User: A phenylalanine at the end of a helix, right after an isoleucine and a leucine, marks this site on a competence protein from Oceanobacillus. How does a minibinder fit there?

The target is: MENVYLVSQKTKAILLNDSNYYRSVVIEADSQLYLTHKAEDIINHSCIIYGATLEGRRGAVKKILKSMSKLPIAISSRNGIYMFPTASNKNKDCVWLAYHHIKDYFVHNEKTYVVFRDETGIYVNASISTIDSQMKRTSEVIVQLNRSILFGSGQTRWWYGKDMED

The starting binder is: DNEGFRAFLVFAAAVYKLFKKDLTPEEVKELKSLMRKFTKAYDKDPDSPEFAKRFNELRSAIQKVVKRLEQ

Co-folded model of the target and the binder:
């Protein structure tokens, strides 16, 4: 596990790469990292480091969305890290996108272009309606997993809330 | 407390994205303003009473919107 990339707040996207040697490309702020591990292995490793397996996290999301495919993943709710795939994991054109980095998405040159909050972007091979759907599905996961922030069920560790009302 | 700040910003953005078609223009304006003030207060001093105030203001505005939409 020592040499496997850890998804972090800096991670904007993970692309699949069909080279025999470099199996994935991670996009961060000003760099691209060519990695020898597959995208799903990086995601699972990161999920484990943050406290539960990828499969366990999929179980929770399946219940929330009542869906079996293209599931968004709550990699770390504590750090606000959520990623979603643009296609099934069998599709070599699949890209994993970090929800918190996405500023906008639109059709450009007859393709879907995703703009990150640092004003950089990438083209993805998925329809605009697919990206919009995945953004909404990920938003629902985030809201459902964190409703207690709003209604006072004691999850105040996010924001110093336990004694701040005085 | 970078972790709590980012988690709450992501949560606020998710509420906005999920419900934006059902928000009034006034709700949109208020949420955008409160998110900006919350971010600014964090950048200035996350340990300040002002940051705590801005957090509670944003949380309350989101809570009101969610209650209205889930009735």
């Amino acid at each position: 596990m020592e040499n496997v990339y850890l998804v972090s707040q800096k991670t904007k996207a993970i692309l699949l790469n069909d080279s025999n040697y470099y199996r994935s490309v991670v996009i961060e702020a000003d760099s691209q990292l060519y990695l020898t591990h597959k995208a799903e292995d990086i995601i699972n490793h990161s999920c484990i480091i943050y406290g539960a397996t990828l499969e366990g996290r999929r179980g929770a999301v399946k219940k929330i969305l009542k869906s079996m495919s293209k599931l968004p993943i709550a990699i770390s709710s504590r750090n606000g890290i959520y990623m979603f795939p643009t296609a099934s994991n069998k599709n070599k054109d699949c890209v994993w996108l970090a929800y918190h980095h996405i500023k906008d998405y639109f059709v450009h040159n007859e393709k879907t272009y995703v703009v990150f909050r640092d004003e950089t972007g990438i083209y993805v091979n998925a329809s605009i309606s697919t990206i919009d759907s995945q953004m909404k599905r990920t938003s629902e996961v985030i809201v459902q997993l964190n409703r207690s922030i709003l209604f006072g069920s004691g999850q105040t560790r996010w924001w110093y809330g336990k004694d701040m009302e005085d | 407390d970078n972790e709590g700040f980012r988690a709450f910003l992501v949560f606020a953005a998710a509420v906005y994205k999920l419900f934006k078609k059902d928000l009034t223009p006034e709700e949109v304006k208020e949420l955008k303003s409160l998110m900006r003030k919350f971010t600014k207060a964090y950048d200035k001093d996350p340990d300040s009473p002002e940051f705590a105030k801005r957090f509670n203001e944003l949380r309350s505005a989101i809570q009101k919107v969610v209650k209205r939409l889930e009735q």

Advisor: The binder's first helix lies across the target's Tyr99, Ile142 and Val143, while its third covers that hydrophobic trio, Ile149, Leu150 and Phe151. All structures and changes in binding here are computed, and none is confirmed by measurement. Each mutant alters only the binder and is compared with the baseline, the best design so far.

User: Does changing aspartate 1 to tyrosine, lysine 17 to isoleucine and valine 66 to tryptophan enhance predicted affinity?

Advisor: No, predicted affinity is diminished, and the binder docks differently. Tyr1 trades a hydrogen bond to the target's Tyr160 for contact with Ile149, and Trp66 trades Leu150 for Arg147. Ile17 cannot keep lysine's salt bridge to the target's Asp132 or its hydrogen bond to Tyr105, a plausible cost.

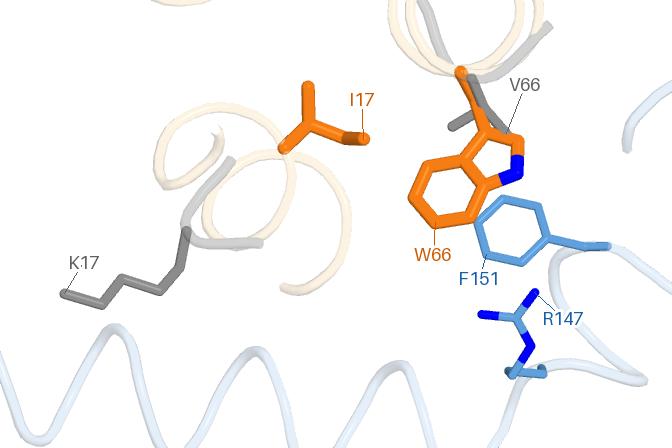
Lysine 17 to isoleucine and valine 66 to tryptophan, overlaid on the new pose with target Arg147 and Phe151; old side chains are gray, new ones orange and target residues blue. Throughout, dashed lines are the polar contacts of just the one model drawn; the text goes by what most predictions agree on, which may be fewer bonds.

User: Could glycine 4 to serine, phenylalanine 8 to isoleucine and lysine 21 to arginine give a tighter hold?

Advisor: No, the modelled hold is looser. Ser4 gains a hydrogen bond to the backbone of the target's Tyr160, but Ile8 only grazes Ile149, where phenylalanine met both Ile149 and Trp159. Arg21 finds no lasting partner.

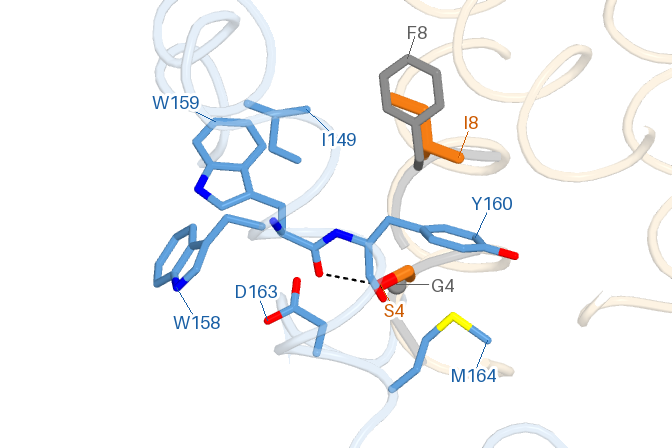
Glycine 4 to serine and phenylalanine 8 to isoleucine, with target Ile149, Trp159 and Tyr160.

User: Is phenylalanine 8 to leucine alone better, worse or the same?

Advisor: About the same, by prediction. Leu8 merely brushes the target's Ile149 and Trp159, so the ring's fuller contact appears dispensable.

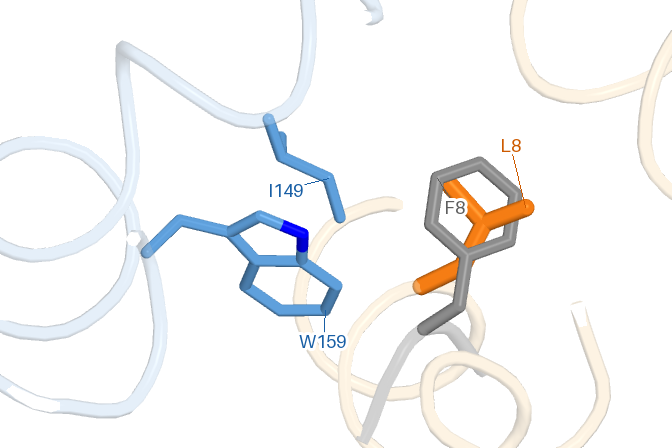
Phenylalanine 8 to leucine, with target Ile149 and Trp159.

User: Does lysine 21 to tyrosine raise affinity?

Advisor: No, computed affinity is comparable, though the pose changes. The mutation removes a positive charge near the target's Lys136, but Tyr21 makes no stable contact. Relieving that repulsion seems to gain little.

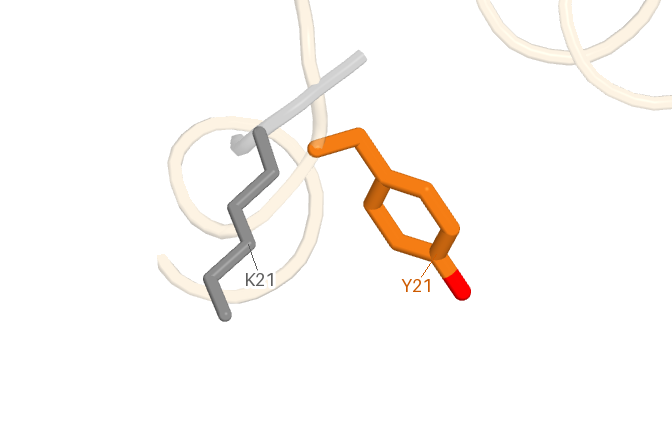
Lysine 21 to tyrosine, overlaid on the new pose, with no target residue near enough to draw.

User: Could phenylalanine 55 to tryptophan tighten the grip?

Advisor: No, the predicted grip stays similar. Phe55, in the binder's third helix, rests against the target's Trp159, and the larger ring loses that contact. This suggests the pairing contributes little.

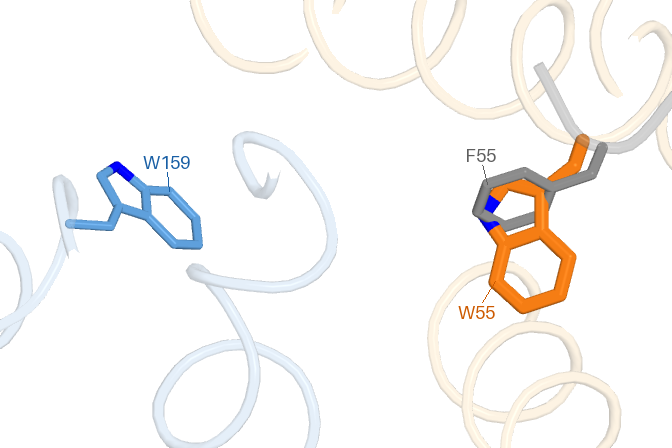
Phenylalanine 55 to tryptophan, with target Trp159.

User: How does alanine 14 to glutamine with lysine 67 to glutamate compare?

Advisor: Far worse in the prediction, with no reliable placement of the binder. In the baseline, Ala14 nestles against the target's Tyr99, Ser139 and Ile142, and Lys67 lies along Phe151. Glutamine may be too large for alanine's niche, though the charge reversal could also matter.

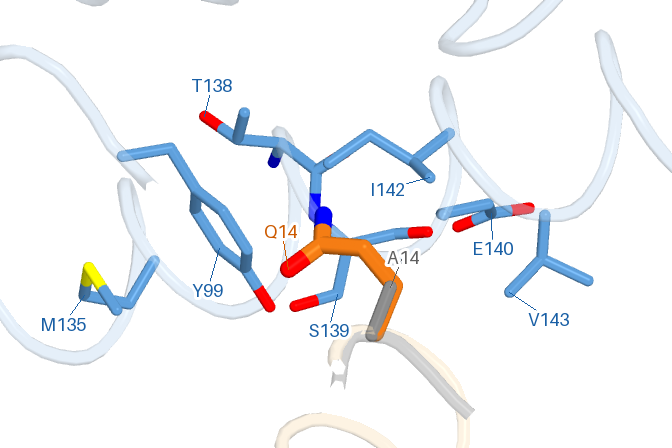
Alanine 14 to glutamine, laid onto the baseline pose, with target Tyr99, Ser139 and Ile142.

User: Is affinity enhanced by glutamate 3 to lysine, phenylalanine 8 to histidine and alanine 14 to leucine?

Advisor: No, it is predicted to fall, and the binder shifts. Lys3 moves from the target's Asn79 to Trp159, His8 leaves Ile149 and Trp159, and Leu14 sits against Val143 and Leu150, away from alanine's niche. The binder's Val10 also loses Tyr82 and Tyr99. Bulk at position 14 may be displacing the helix.

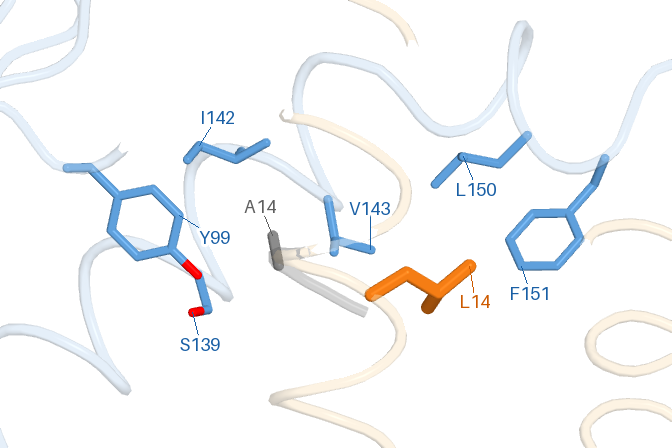
Alanine 14 to leucine, with target Tyr99, Ser139, Ile142, Val143 and Leu150.

User: Could phenylalanine 11 to isoleucine strengthen the hold?

Advisor: No, the computed hold is similar. Phe11 lies at the heart of the interface, among the target's Ile142, Val143, Asn146, Ile149 and Leu150. Isoleucine keeps all but Val143, so this largely hydrophobic pocket apparently needs no aromatic ring.

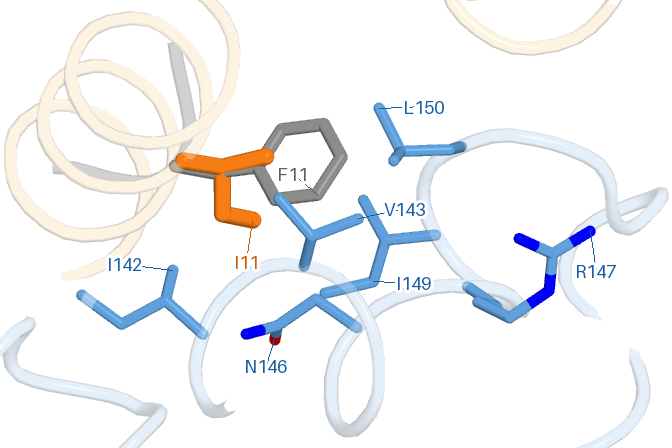
Phenylalanine 11 to isoleucine, with target Ile142, Val143, Asn146, Ile149 and Leu150.

User: Is phenylalanine 11 to tryptophan with phenylalanine 55 to glutamate better, worse or the same?

Advisor: Predicted binding is much worse, and no trustworthy pose emerges. Tryptophan may overfill that pocket, while glutamate puts a charge where a ring met the target's Trp159. Either could be responsible.

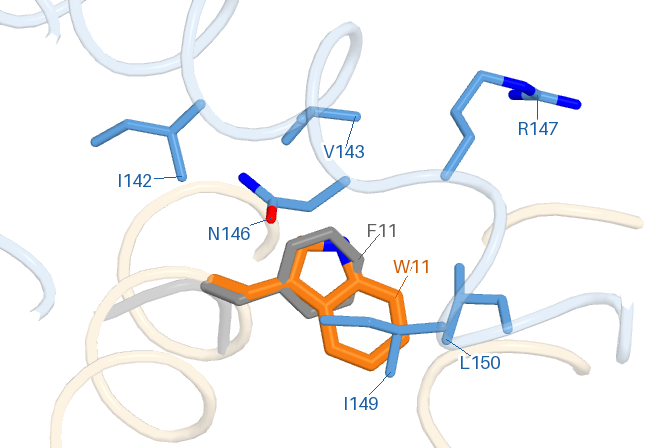
Phenylalanine 11 to tryptophan, laid onto the baseline pose, with target Ile142, Val143, Asn146 and Leu150.

User: Does the mutant with alanine 13 to methionine, lysine 21 to methionine and phenylalanine 51 to tryptophan show enhanced affinity?

Advisor: No, modelled affinity is comparable. Met13 reaches the target's His100, where alanine just skimmed Tyr99. Met21 removes the like charge near Lys136, and Trp51 loses a faint contact with Trp159. Neither finds a new partner, suggesting both are peripheral.

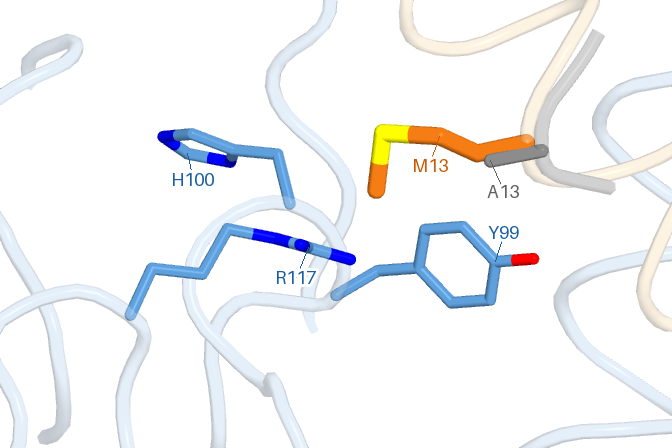
Alanine 13 to methionine, with target Tyr99 and His100.

User: Could aspartate 1 to phenylalanine with alanine 14 to leucine give a firmer hold?

Advisor: No, the predicted hold is far looser, and the docking is uncertain. Phenylalanine lacks aspartate's hydrogen-bonding side chain for the target's Tyr160. Every mutant that enlarges Ala14 has fared worse, which points to crowding, although each carries other mutations.

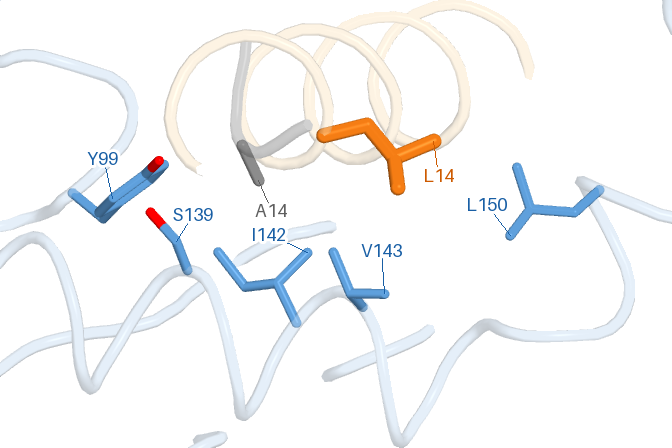
Alanine 14 to leucine, with target Tyr99, Ser139, Ile142, Val143 and Leu150.

User: Where does glutamate 3 to tyrosine stand?

Advisor: About level with the baseline in the prediction. Tyr3 keeps contact with the target's Asn79 and adds Arg78, while the binder's Phe8 loses Trp159. The extra surface at this edge brings no net gain.

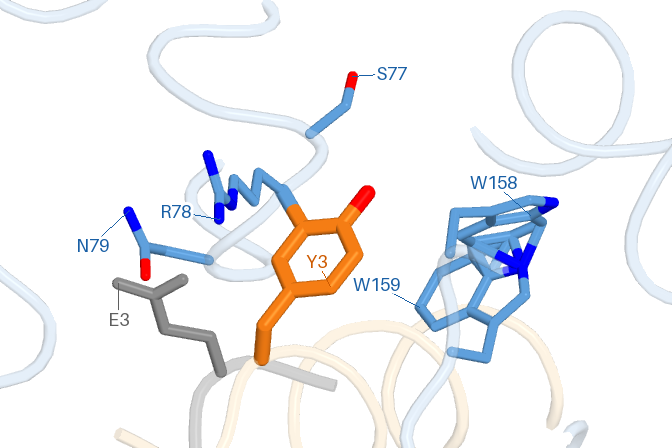
Glutamate 3 to tyrosine, with target Arg78, Asn79 and Trp159.

User: Does arginine 6 to histidine enhance affinity?

Advisor: Yes, predicted affinity is enhanced, and this mutant becomes the baseline. Arg6, early in the binder's first helix, lies against only the target's Gln9. Histidine keeps that contact, adds Gly80 and His100, and hydrogen bonds to the Gly80 backbone. Glycine leaves its backbone accessible, and a compact polar ring probably fits there better than a long, flexible chain.

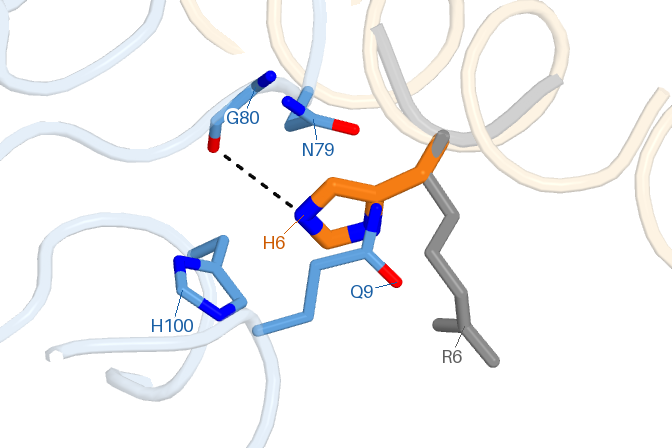
Arginine 6 to histidine, with target Gln9, Gly80 and His100.

User: Could glutamate 3 to lysine, alanine 7 to aspartate and alanine 13 to glycine tighten the hold?

Advisor: No, the computed hold is much looser. Lys3 has only slight contact with the target's Arg78 and Asn79. Asp7 presses against Arg78, which alanine only grazed, without forming a salt bridge, and Gly13 still skims Tyr99. Aspartate and glycine are poor helix formers, so they may destabilize the binder's first helix.

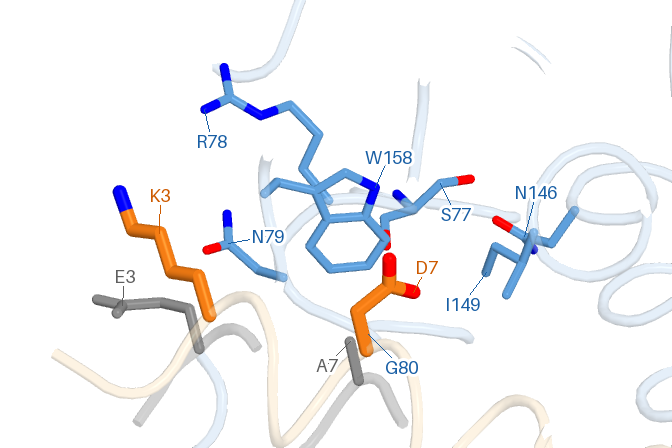
Alanine 7 to aspartate and glutamate 3 to lysine, with target Arg78 and Asn79.

User: Is alanine 7 to arginine with tyrosine 42 to phenylalanine better, worse or the same?

Advisor: Much the same, as modelled. Arg7 reaches the target's Ser77, Arg78 and Ile149 and hydrogen bonds to Asn146, but the binder's Asn2 loses its hydrogen bond to the target's Gln9, perhaps offsetting the gain. Position 42 stays off the interface.

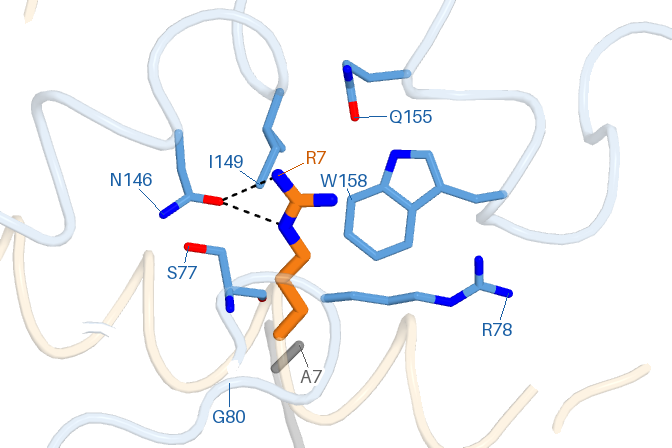
Alanine 7 to arginine, with target Ser77, Arg78, Asn146 and Ile149.

User: Does affinity rise with alanine 7 to aspartate, alanine 13 to proline and glutamine 63 to methionine?

Advisor: No, it is predicted to drop sharply. Asp7 now puts a charge against the target's hydrophobic Ile149. Pro13 still brushes Tyr99 but may kink the helix, and the neighboring Ala14 loses its Tyr99 contact. Met63 lies on Leu150 and Phe151 without glutamine's hydrogen bond to the Leu150 backbone.

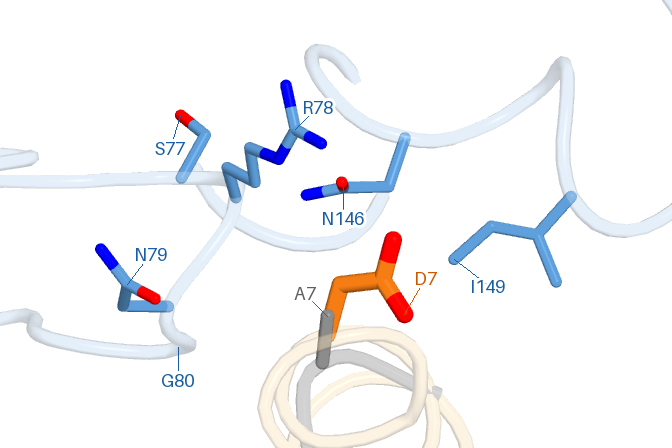
Alanine 7 to aspartate, with target Arg78, Asn146 and Ile149.

User: Could histidine 6 to arginine, phenylalanine 11 to leucine and lysine 17 to leucine give a tighter hold?

Advisor: No, the modelled hold is far looser, in a different pose. Arg6 loses histidine's contacts, Leu11 leaves the pocket and grazes the target's Arg117, and Leu17 gives up the links to Asp132 and Tyr105. Both mutants lacking Lys17 dock differently, hinting that it helps position the binder.

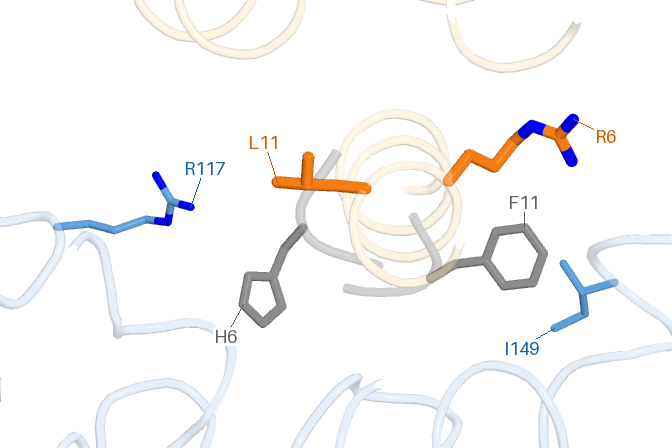
Phenylalanine 11 to leucine and histidine 6 to arginine, overlaid on the new pose, with target Arg117 and Ile149.

User: Are aspartate 1 to asparagine, isoleucine 62 to leucine and glutamine 63 to lysine together better, worse or the same?

Advisor: Better, by prediction, and all three join the baseline. Asn1 hydrogen bonds to the backbone of the target's Trp158, whereas Asp1 has no lasting partner in the His6 design. Leu62 touches Leu150 more lightly than isoleucine did. Lys63 gives up glutamine's backbone hydrogen bond and lies across Leu150 and Phe151, probably using its hydrocarbon stem. No single mutation can be credited.

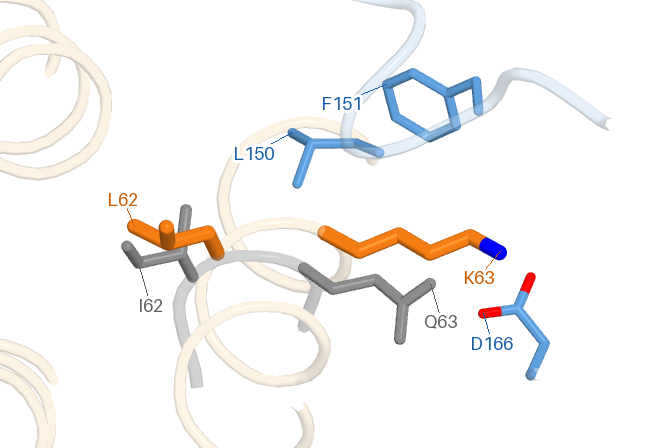
Glutamine 63 to lysine and isoleucine 62 to leucine, with target Leu150 and Phe151.

User: Does phenylalanine 11 to leucine with methionine 35 to arginine enhance affinity?

Advisor: Yes, computed affinity is enhanced, and both carry forward. Leu11 keeps phenylalanine's partners in the pocket, so leucine alone is unlikely to explain the earlier displaced pose. The binder's Val10 regains the target's Ile142 and Arg59 adds a hydrogen bond to the Gly152 backbone, although Ala14 loses Tyr99 and Val66 loses Leu150. Leucine may let the helices settle better, but an indirect effect of Arg35, which lies off the interface, remains possible.

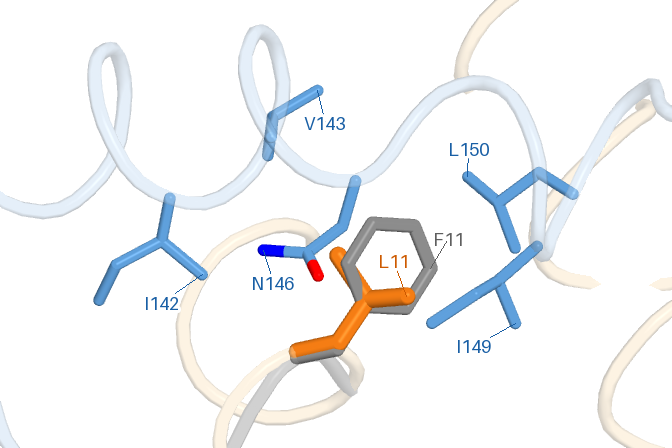
Phenylalanine 11 to leucine, with target Ile142, Val143, Asn146, Ile149 and Leu150.

User: Which design is best overall?

Advisor: That last mutant, carrying Asn1, His6, Leu11, Arg35, Leu62 and Lys63. It is predicted to bind far better than the start, with a confidently modelled interface.

Its sequence is: NNEGFHAFLVLAAAVYKLFKKDLTPEEVKELKSLRRKFTKAYDKDPDSPEFAKRFNELRSALKKVVKRLEQ

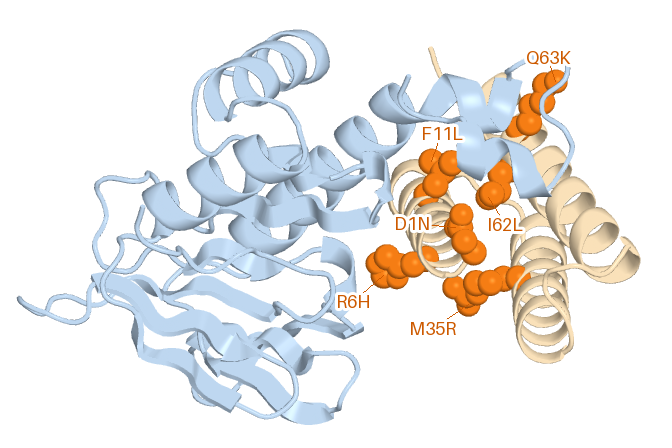
The final complex, with the target pale blue, the binder pale orange and the side chains that differ from the start as orange spheres.

User: What does this target want from a binder?

Advisor: The predictions favor a closely fitted first helix. That means histidine at 6 against the target's Gly80 and His100, valine at 10 against Tyr82 and Tyr99, and a medium-sized hydrophobic residue such as leucine at 11, between Ile142 and Leu150. They also favor keeping alanine at 14 and lysine at 17, which pairs with the target's Asp132 and Tyr105.

On the third helix, the best model has the binder's Arg59 hydrogen bonding to the backbone around the target's Leu150, while Leu62, Lys63, Val66 and Lys67 cover Leu150 and Phe151 with hydrocarbon. Just beyond, the binder's Glu70 pairs with the target's Arg147. Changing binder positions 3, 8, 21 or 55 alone brings no predicted gain.

The predictions argue against bulk at 14, tryptophan at 11, aspartate at 7, glycine or proline at 13, and a hydrophobic replacement for Lys17, though each of these warnings comes from mutants with several mutations.